# Side-chain requirements of a minibinder for the TNT 1-94 Pol polyprotein

The target is a sequence, possibly a single domain, from the retrovirus-related Pol polyprotein of the Solanaceae transposon TNT 1-94: MTPAPLHPKITKDNKEIANPEYRLWFRQDSLIQNALMESVDATIAPSIAAAETSQQAWEMLYTTYANKSQTRIYSLRDLLAKTTRDSKSVSDNLRKIRSLADELATAGAAISNAELVVKILSGLGPDYREISVAIRARDTPISYEELFDKLSDHELFLKHEEVKKNTLSITANVA

The starting binder is a three-helix protein of 65 residues: SALELFEFYKSKGYSPSEVFDYALMDLIFLMEKKAKEDPSYSKEDMKEDMLEFAREFKRWLEENR

Backbone model:
Amino acid sequence: MTPAPLHPKITKDNKEIANPEYRLWFRQDSLIQNALMESVDATIAPSIAAAETSQQAWEMLYTTYANKSQTRIYSLRDLLAKTTRDSKSVSDNLRKIRSLADELATAGAAISNAELVVKILSGLGPDYREISVAIRARDTPISYEELFDKLSDHELFLKHEEVKKNTLSITANVA
Amino acid sequence: SALELFEFYKSKGYSPSEVFDYALMDLIFLMEKKAKEDPSYSKEDMKEDMLEFAREFKRWLEENR
Repeated sequence: MTPAPLHPKITKDNKEIANPEYRLWFRQDSLIQNALMESVDATIAPSIAAAETSQQAWEMLYTTYANKSQTRIYSLRDLLAKTTRDSKSVSDNLRKIRSLADELATAGAAISNAELVVKILSGLGPDYREISVAIRARDTPISYEELFDKLSDHELFLKHEEVKKNTLSITANVA
Repeated sequence: SALELFEFYKSKGYSPSEVFDYALMDLIFLMEKKAKEDPSYSKEDMKEDMLEFAREFKRWLEENR
């Protein structure tokens, strides 16, 4: 619970006197506000500077960033859902997906390894269909590290097959 | 820790302003979760955690010029 702001004066014996704890409270309050002001984005800093008390500044900052956090989580989930490998390498695609999953985890909205595996497999494309089926058929969940290795090996296989086809085409034309 | 968050976001290529924003969003989410799970975690504790976060960010920013 947030304590009520201290007042610079209090009532004692039907007289208004200086609040002996106000100076300490005010100094602590100003240090927090000042530290926050030096750190926040320029778009937020004017709102914090306009606050009348550090409790008001804290509440404004807290509400702003709580709303931003929820919006960010939705945006990360949406971006993850839309990510596909297309023409990227396996390593670039998996790093992107892992990066998004890591950001979700730091935001407190981690996805399971099973969800991560399903997402990776669903975005690979038709050249990976057979290996995707084999991985989904496993009795035990595959780790991200093993998945990365298996998909990287398959990518090398596909590249080698493409080189063989190109070499055979060149040789046939020359022959 | 706050330093781990700063380095995490820096490694993603985010600007120092973005590092602050995303790390603070994460801190606030974790504080809300802790407050729901631990009745002894007070608003004063939240303010102290926020102050320490700001101090750590300022320190990190100076070291990463």

The site is mostly helical. Binder helix 1 lies against target S99, D102, E103 and T106. Helix 2 runs across target Y62, Y65 and R72, and helix 3 meets target I32, E38 and W58. All structures are computed, and every binding outcome is a prediction drawn from them rather than a measurement. Each trial mutates the current lead and is compared with it.

## Helix 3 and the outer contacts

Trial 1 sets K43L against the target, with an unfavorable prediction. Binder K43, in helix 3, only grazes target T2, yet the leucine variant cannot be placed reliably. So faint a contact does not explain the loss.

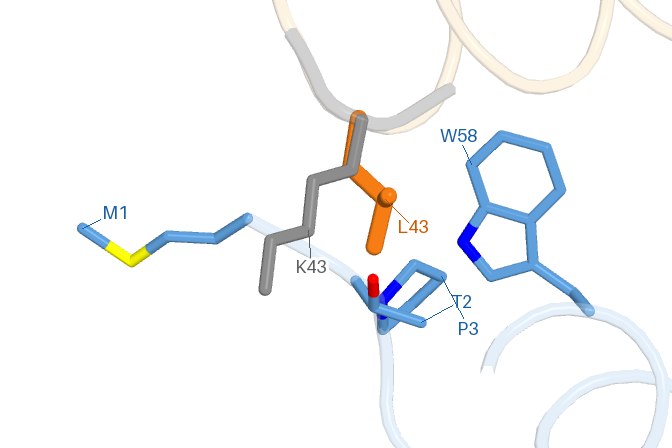
K43L, overlaid on the earlier pose near target M1, T2 and W58, with the old side chain gray, the new one orange and target residues blue. Only one of the repeated predictions is pictured each time, with dashes for its possible hydrogen bonds; only those that persist from model to model count as bonds in the text.

In trial 2 the binder is changed by F8Y/M31I/A54Y, and predicted binding is impaired. Binder F8 rests on target D102, E103 and T106, M31 has no steady partner, and A54 brushes target A35 and L36. The variant's placement is uncertain. Tyrosine may crowd position 54, but no mutation is isolated.

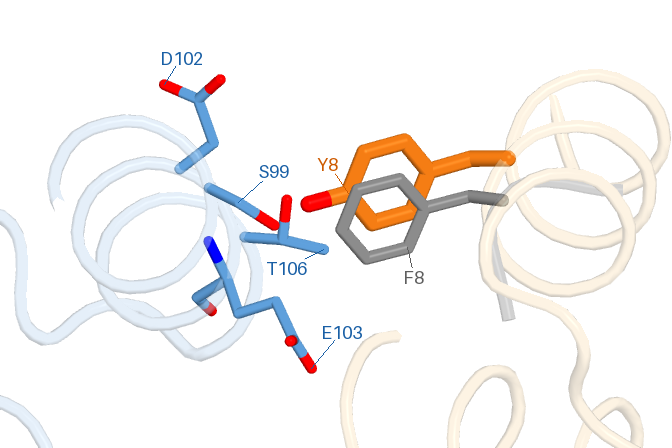
F8Y beside target S99, D102, E103 and T106.

Trial 3, K43E/K47R/K58L, seems binding-neutral in the model. Binder E43 has no steady contact, and R47 skims target Q55 where lysine lay on target W58. Binder L58 trades a salt bridge to target E38 for nonpolar contact with target A35, while binder S17 gains a hydrogen bond to the target S39 backbone. Gains and losses may cancel, and the starting design remains the lead.

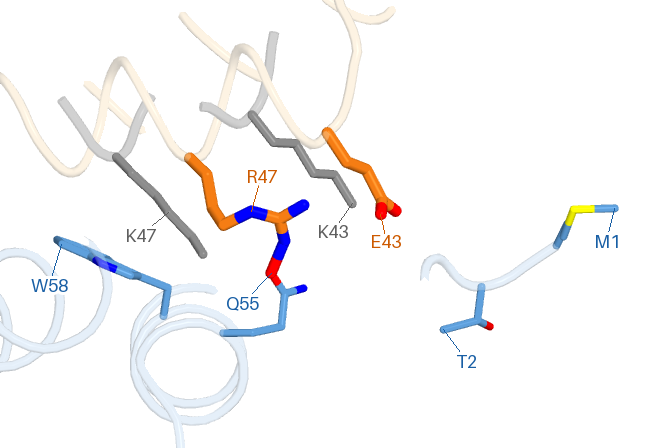
K47R and K43E near target M1, T2, Q55 and W58.

## Helix 2 and the surrounding positions

For D21Y/Y22W/S42T, trial 4, the prediction is strongly unfavorable, with no dependable bound arrangement. In the lead, binder D21 hydrogen-bonds to target Y65 despite the nearby like charge of target D41. Binder Y22 lies on target R72, and loop residue S42 has no steady contact. Two larger rings side by side may not fit this face.

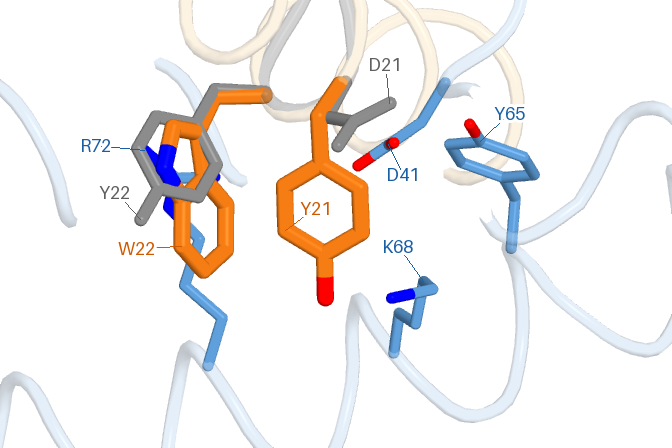
D21Y and Y22W, overlaid on the earlier pose with target D41, Y65, K68 and R72.

Trial 5 introduces D21L/E44V/A54Y. A large impairment of predicted binding follows, and the binder's position is again unresolved. Leucine cannot make the hydrogen bond from binder D21 to target Y65, whereas binder E44 has no steady contact to lose. Both D21 replacements fare very poorly, suggesting that the bond outweighs repulsion from target D41, although the accompanying mutations, including A54Y, could contribute.

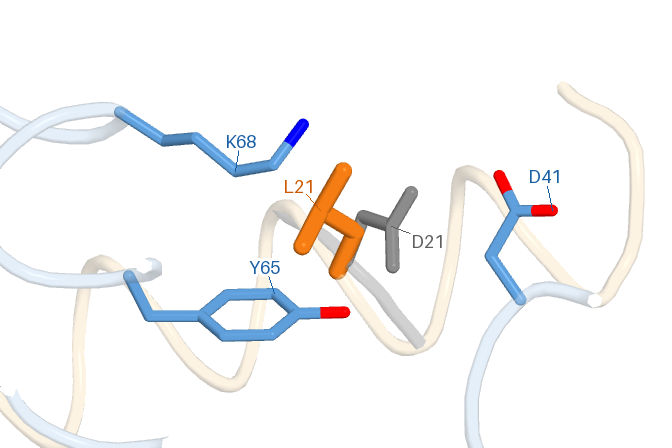
D21L, overlaid on the earlier pose with target D41, Y65 and K68.

L51I, in trial 6, appears to leave modelled binding unchanged and is not kept. In helix 3, isoleucine preserves the contact with target I32 and also reaches target W58, while binder F29 loses target A107. This hydrophobic patch seems to accept either isomer.

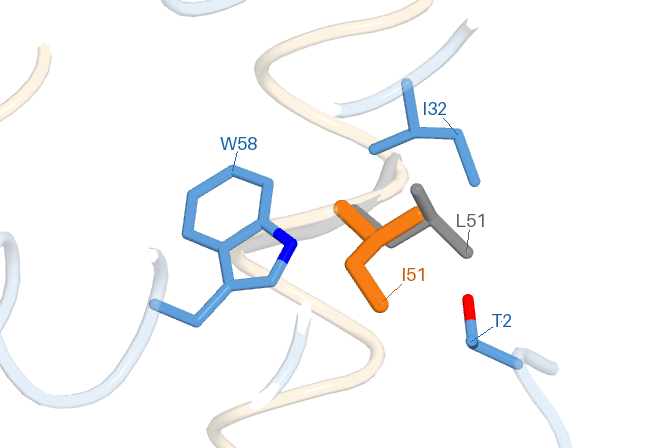
L51I with target T2, I32 and W58, the old binder overlaid on the new pose.

Trial 7 pairs M25L/K47F and is predicted to be unfavorable. Binder M25 stretches across target Y65, K68, S69 and R72, and K47 lies on target W58. The variant yields no trustworthy pose. Branched leucine may follow that surface less well than flexible methionine, though K47F could equally be responsible.

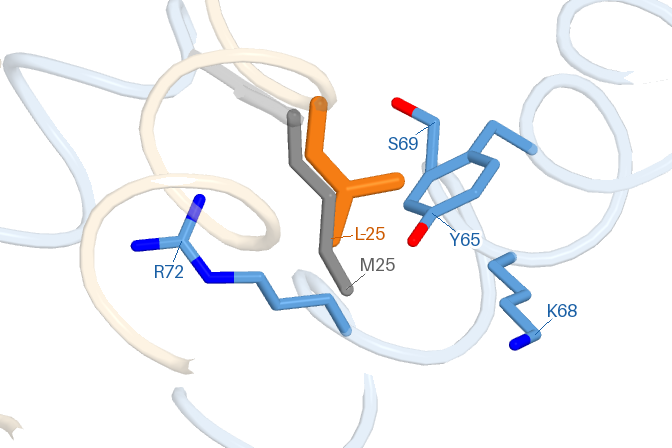
M25L among target Y65, K68, S69 and R72.

With Y14I/E48V/F57M in trial 8, predicted binding weakens and the docking becomes uncertain. The new side chains cannot make the hydrogen bonds from binder loop residue Y14 to target E103 or from binder E48 to target Q28. Binder position 57 also loses the ring resting on target S39. Any of these could matter.

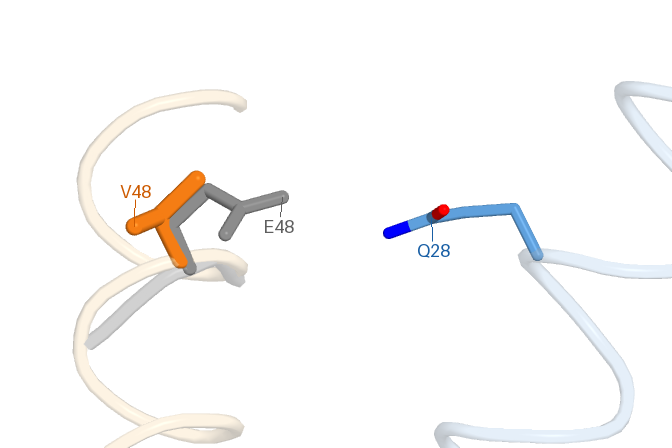
E48V, overlaid on the earlier pose beside target Q28.

Trial 9, L24I/D26W, seems to hurt modelled binding and leaves no well-defined complex. Binder L24 sits against target L61 and Y65, while D26 forms a salt bridge with target R72 and touches target T106. Tryptophan may be too bulky here, and β-branched isoleucine may fit its own position less well.

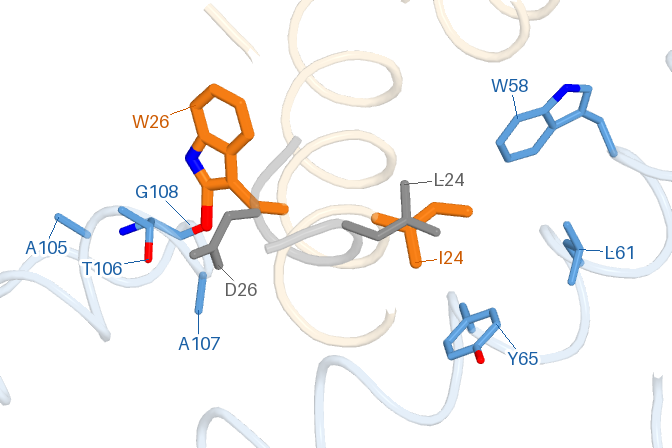
D26W and L24I with target L61, Y65, T106, A107 and G108.

The prediction for K10R/M25A/D26Q, trial 10, is unfavorable, and the binder is not reliably positioned. Binder K10 has no steady partner. Alanine removes most of the side chain that spans target Y65 to R72, and glutamine removes the charge paired with target R72. As in trial 7, losing binder M25 is a plausible but unisolated cause.

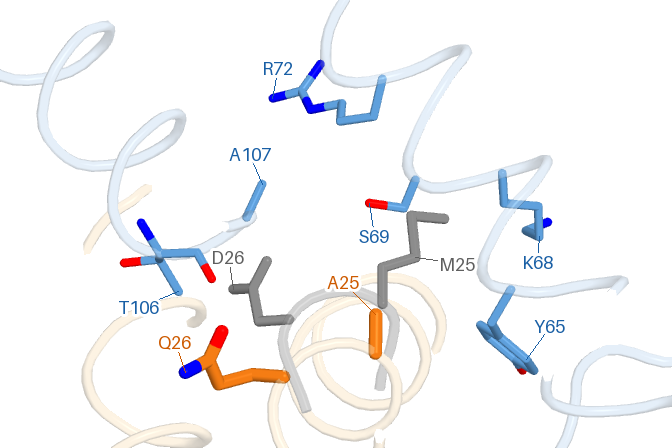
M25A and D26Q near target Y65, K68, S69, R72 and T106.

## The acidic patch and the tyrosine face

Trial 11 changes the binder by F8H, with no net effect on predicted binding. Histidine only brushes target T106, giving up target D102 and E103, and binder Y14 and Y9 lose target E103 and R72, respectively. Helix 2 may compensate, as it gains contacts with target Y62, S69 and I73. The mutation is not retained.

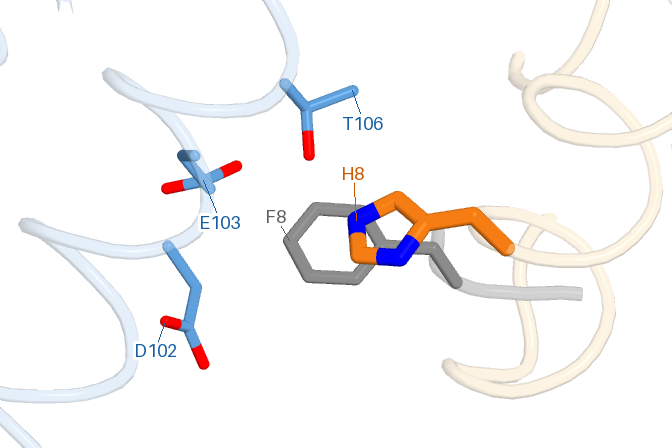
F8H beside target D102, E103 and T106.

K12R/I28V, in trial 12, seems to help modelled binding and becomes the current lead. Binder R12 keeps lysine's hydrogen bond to target S99, adds one to its backbone, and forms salt bridges with target D102 and E103. Its broad guanidinium group plausibly suits this acidic patch. Binder V28 still contacts target Y62, Y65 and A66. Binder F29 and M31 gain target I73 and Y62, respectively, while E32 loses its hydrogen bond to target Y62. The two mutations share the credit.

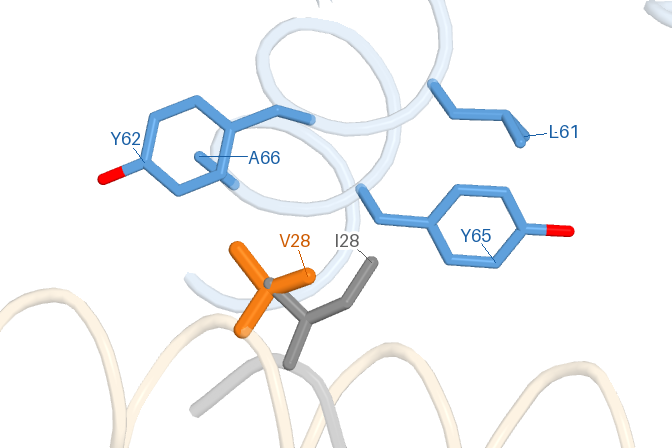
I28V against target L61, Y62, Y65 and A66.

Trial 13 tests L24M alone, and the prediction is favorable, so it is carried forward. Both side chains rest on target Y65 from helix 2, and the contacts do not explain the gain. Unbranched methionine may simply settle more closely against the ring.

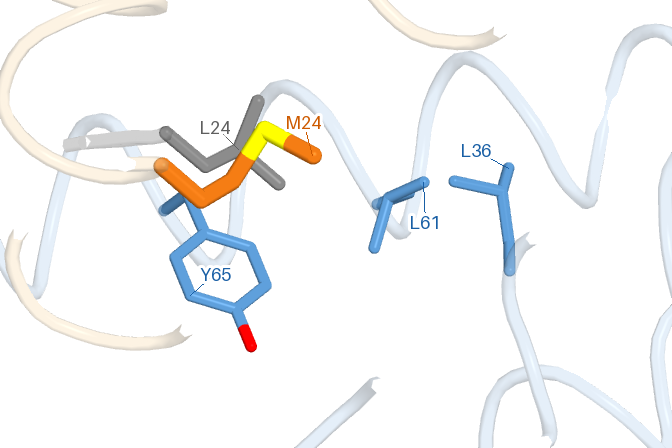
L24M near target L36, L61 and Y65.

In trial 14, helix 2 receives S17K/D26S/E32Q. Predicted binding is enhanced, and all three enter the lead. Binder D26 by now has no salt bridge with target R72, and serine adds a hydrogen bond to the target T106 backbone. Binder Q32 sits more fully on target Y62, and K17 newly grazes target S39, V40 and D41. Binder M25 exchanges contact with target Y65 for a backbone hydrogen bond to target S69. Removing two acids and adding a lysine may also suit the acidic residues flanking the site.

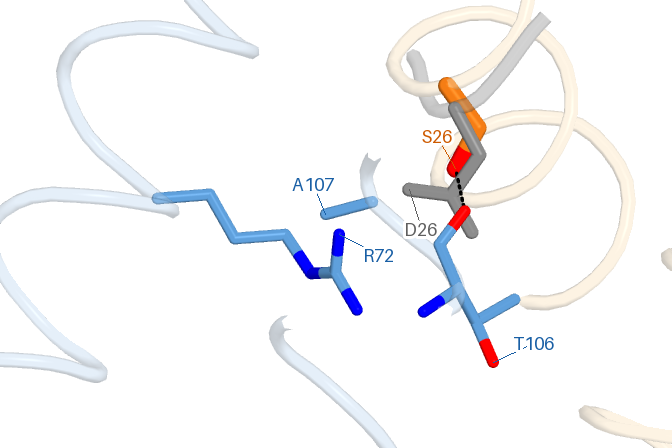
D26S with target R72, T106 and A107.

## The flanks of the site

Trial 15, Y9R/Y14I/F20Q, appears to hurt modelled binding severely, and the pose shifts. Binder R9 bonds to target E103 and T106, but places a positive charge near target R72, to which tyrosine was hydrogen-bonded. Binder I14 loses the hydrogen bond to target E103, and F8 also leaves that residue. Binder Q20 gives up target L36 while bonding to the backbone of target E38 and S39. The new polar contacts seem insufficient to offset the repulsion and lost interactions.

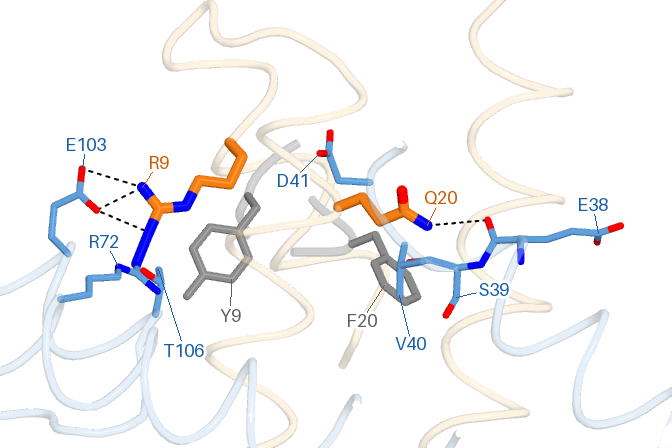
F20Q and Y9R with target E38, S39, V40, R72, E103 and T106.

Trial 16 applies F20K/L51I/R55F, with no predicted effect, and the lead stands. Binder K20 loses target L36 but stays on target S39 and V40 and hydrogen-bonds to their backbone. Binder I51 keeps target I32, and F55 gains target A35. Salt bridges form from binder K17 to target D41 and binder K58 to target E38. Position 20 therefore need not be aromatic, at least in this combination.

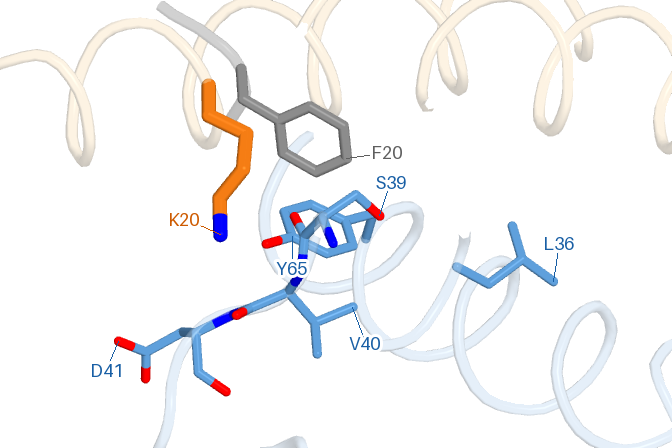
F20K near target L36, S39, V40 and D41.

In trial 17, helix 1 is changed by L5M/F8L, and predicted binding declines. Binder M5, like leucine, only skims target T106. Binder L8 keeps target T106 but loses target D102 and E103, and hydrogen bonds from binder R12 to target S99 and binder Y14 to target E103 disappear. A ring at position 8 may support this network, although histidine shed similar contacts without a net penalty.

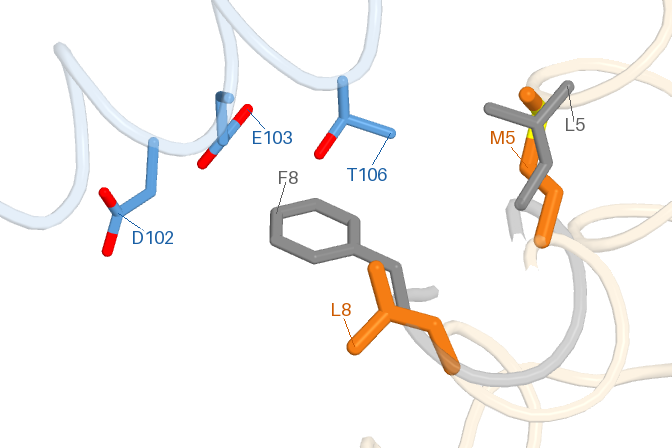
F8L and L5M beside target D102, E103 and T106.

L5F/F29V/K47R, in trial 18, seems to help modelled binding and gives a new lead. Binder F5 rests on target T106, which leucine hardly reached, while V29 keeps target G108 but gives up target I73. Binder R47 stays on target W58 and replaces a hydrogen bond to target Q55 with one to target T2 and a salt bridge to target D29. Binder F20, M25 and S26 each lose a contact. Arginine made neither new bond in trial 3, so its value probably depends on context.

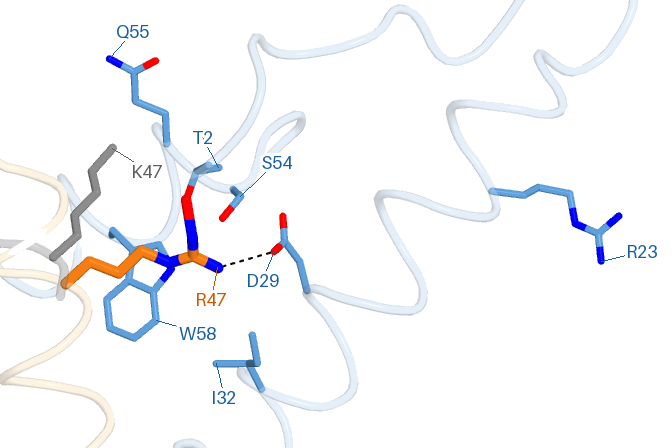
K47R with target T2, D29, Q55 and W58.

For K33Q/K36A, trial 19, the prediction is no effect, and neither mutation is kept. Binder Q33 makes the same hydrogen bond to the target G108 backbone as lysine, suggesting that charge is unnecessary there. Binder position 36 has no steady contact in either form.

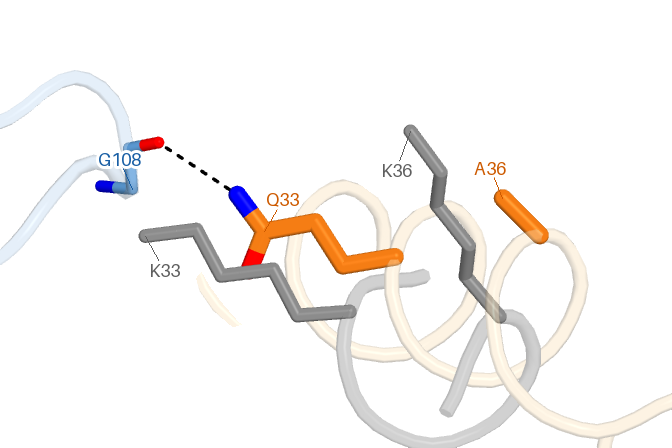
K33Q and K36A near target G108.

## The interface as a whole

The best design is the trial 18 lead, carrying L5F/K12R/S17K/L24M/D26S/I28V/F29V/E32Q/K47R. Its interface is confidently modelled, and its predicted binding is far better than that of the starting design.

Its sequence is: SALEFFEFYKSRGYSPKEVFDYAMMSLVVLMQKKAKEDPSYSKEDMREDMLEFAREFKRWLEENR

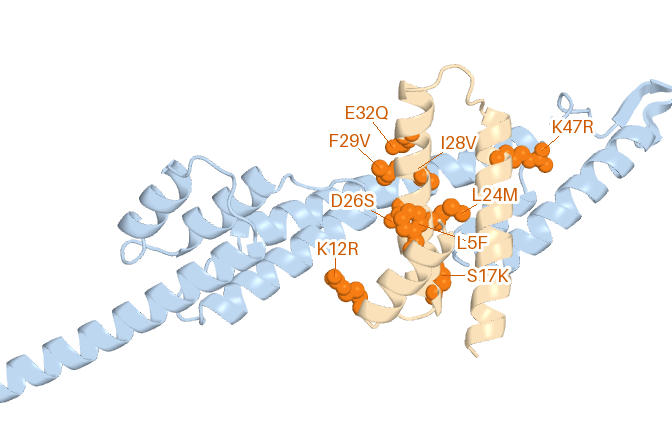
The final complex, with the target pale blue, the binder pale orange and side chains that differ from the start as orange spheres.

The predictions favor a largely nonpolar helix 2 face, with binder M24, M25, V28 and M31 covering target Y62, Y65 and the stretch to R72. Polar side chains border it: binder D21 bonds to target Y65, Q32 to target Y62, and the small S26 to the target T106 backbone. On helix 1, they favor aromatic residues at binder positions 5, 8 and 9 around target T106, with binder R12 and Y14 donating hydrogen bonds to the target S99–E103 patch. On helix 3, they favor binder R47 between target D29 and W58, and hydrophobic residues at binder positions 50 and 51 against target W58, L61 and I32.

Most of these preferences come from combined mutations, and only L24M is an isolated predicted gain. With that caveat, the predictions argue against replacing binder D21, M25 or Y14 with residues lacking their hydrogen bonds or reach. They also disfavor large rings at binder positions 26 and 54, leucine at 43, and a positive charge at 9, next to target R72.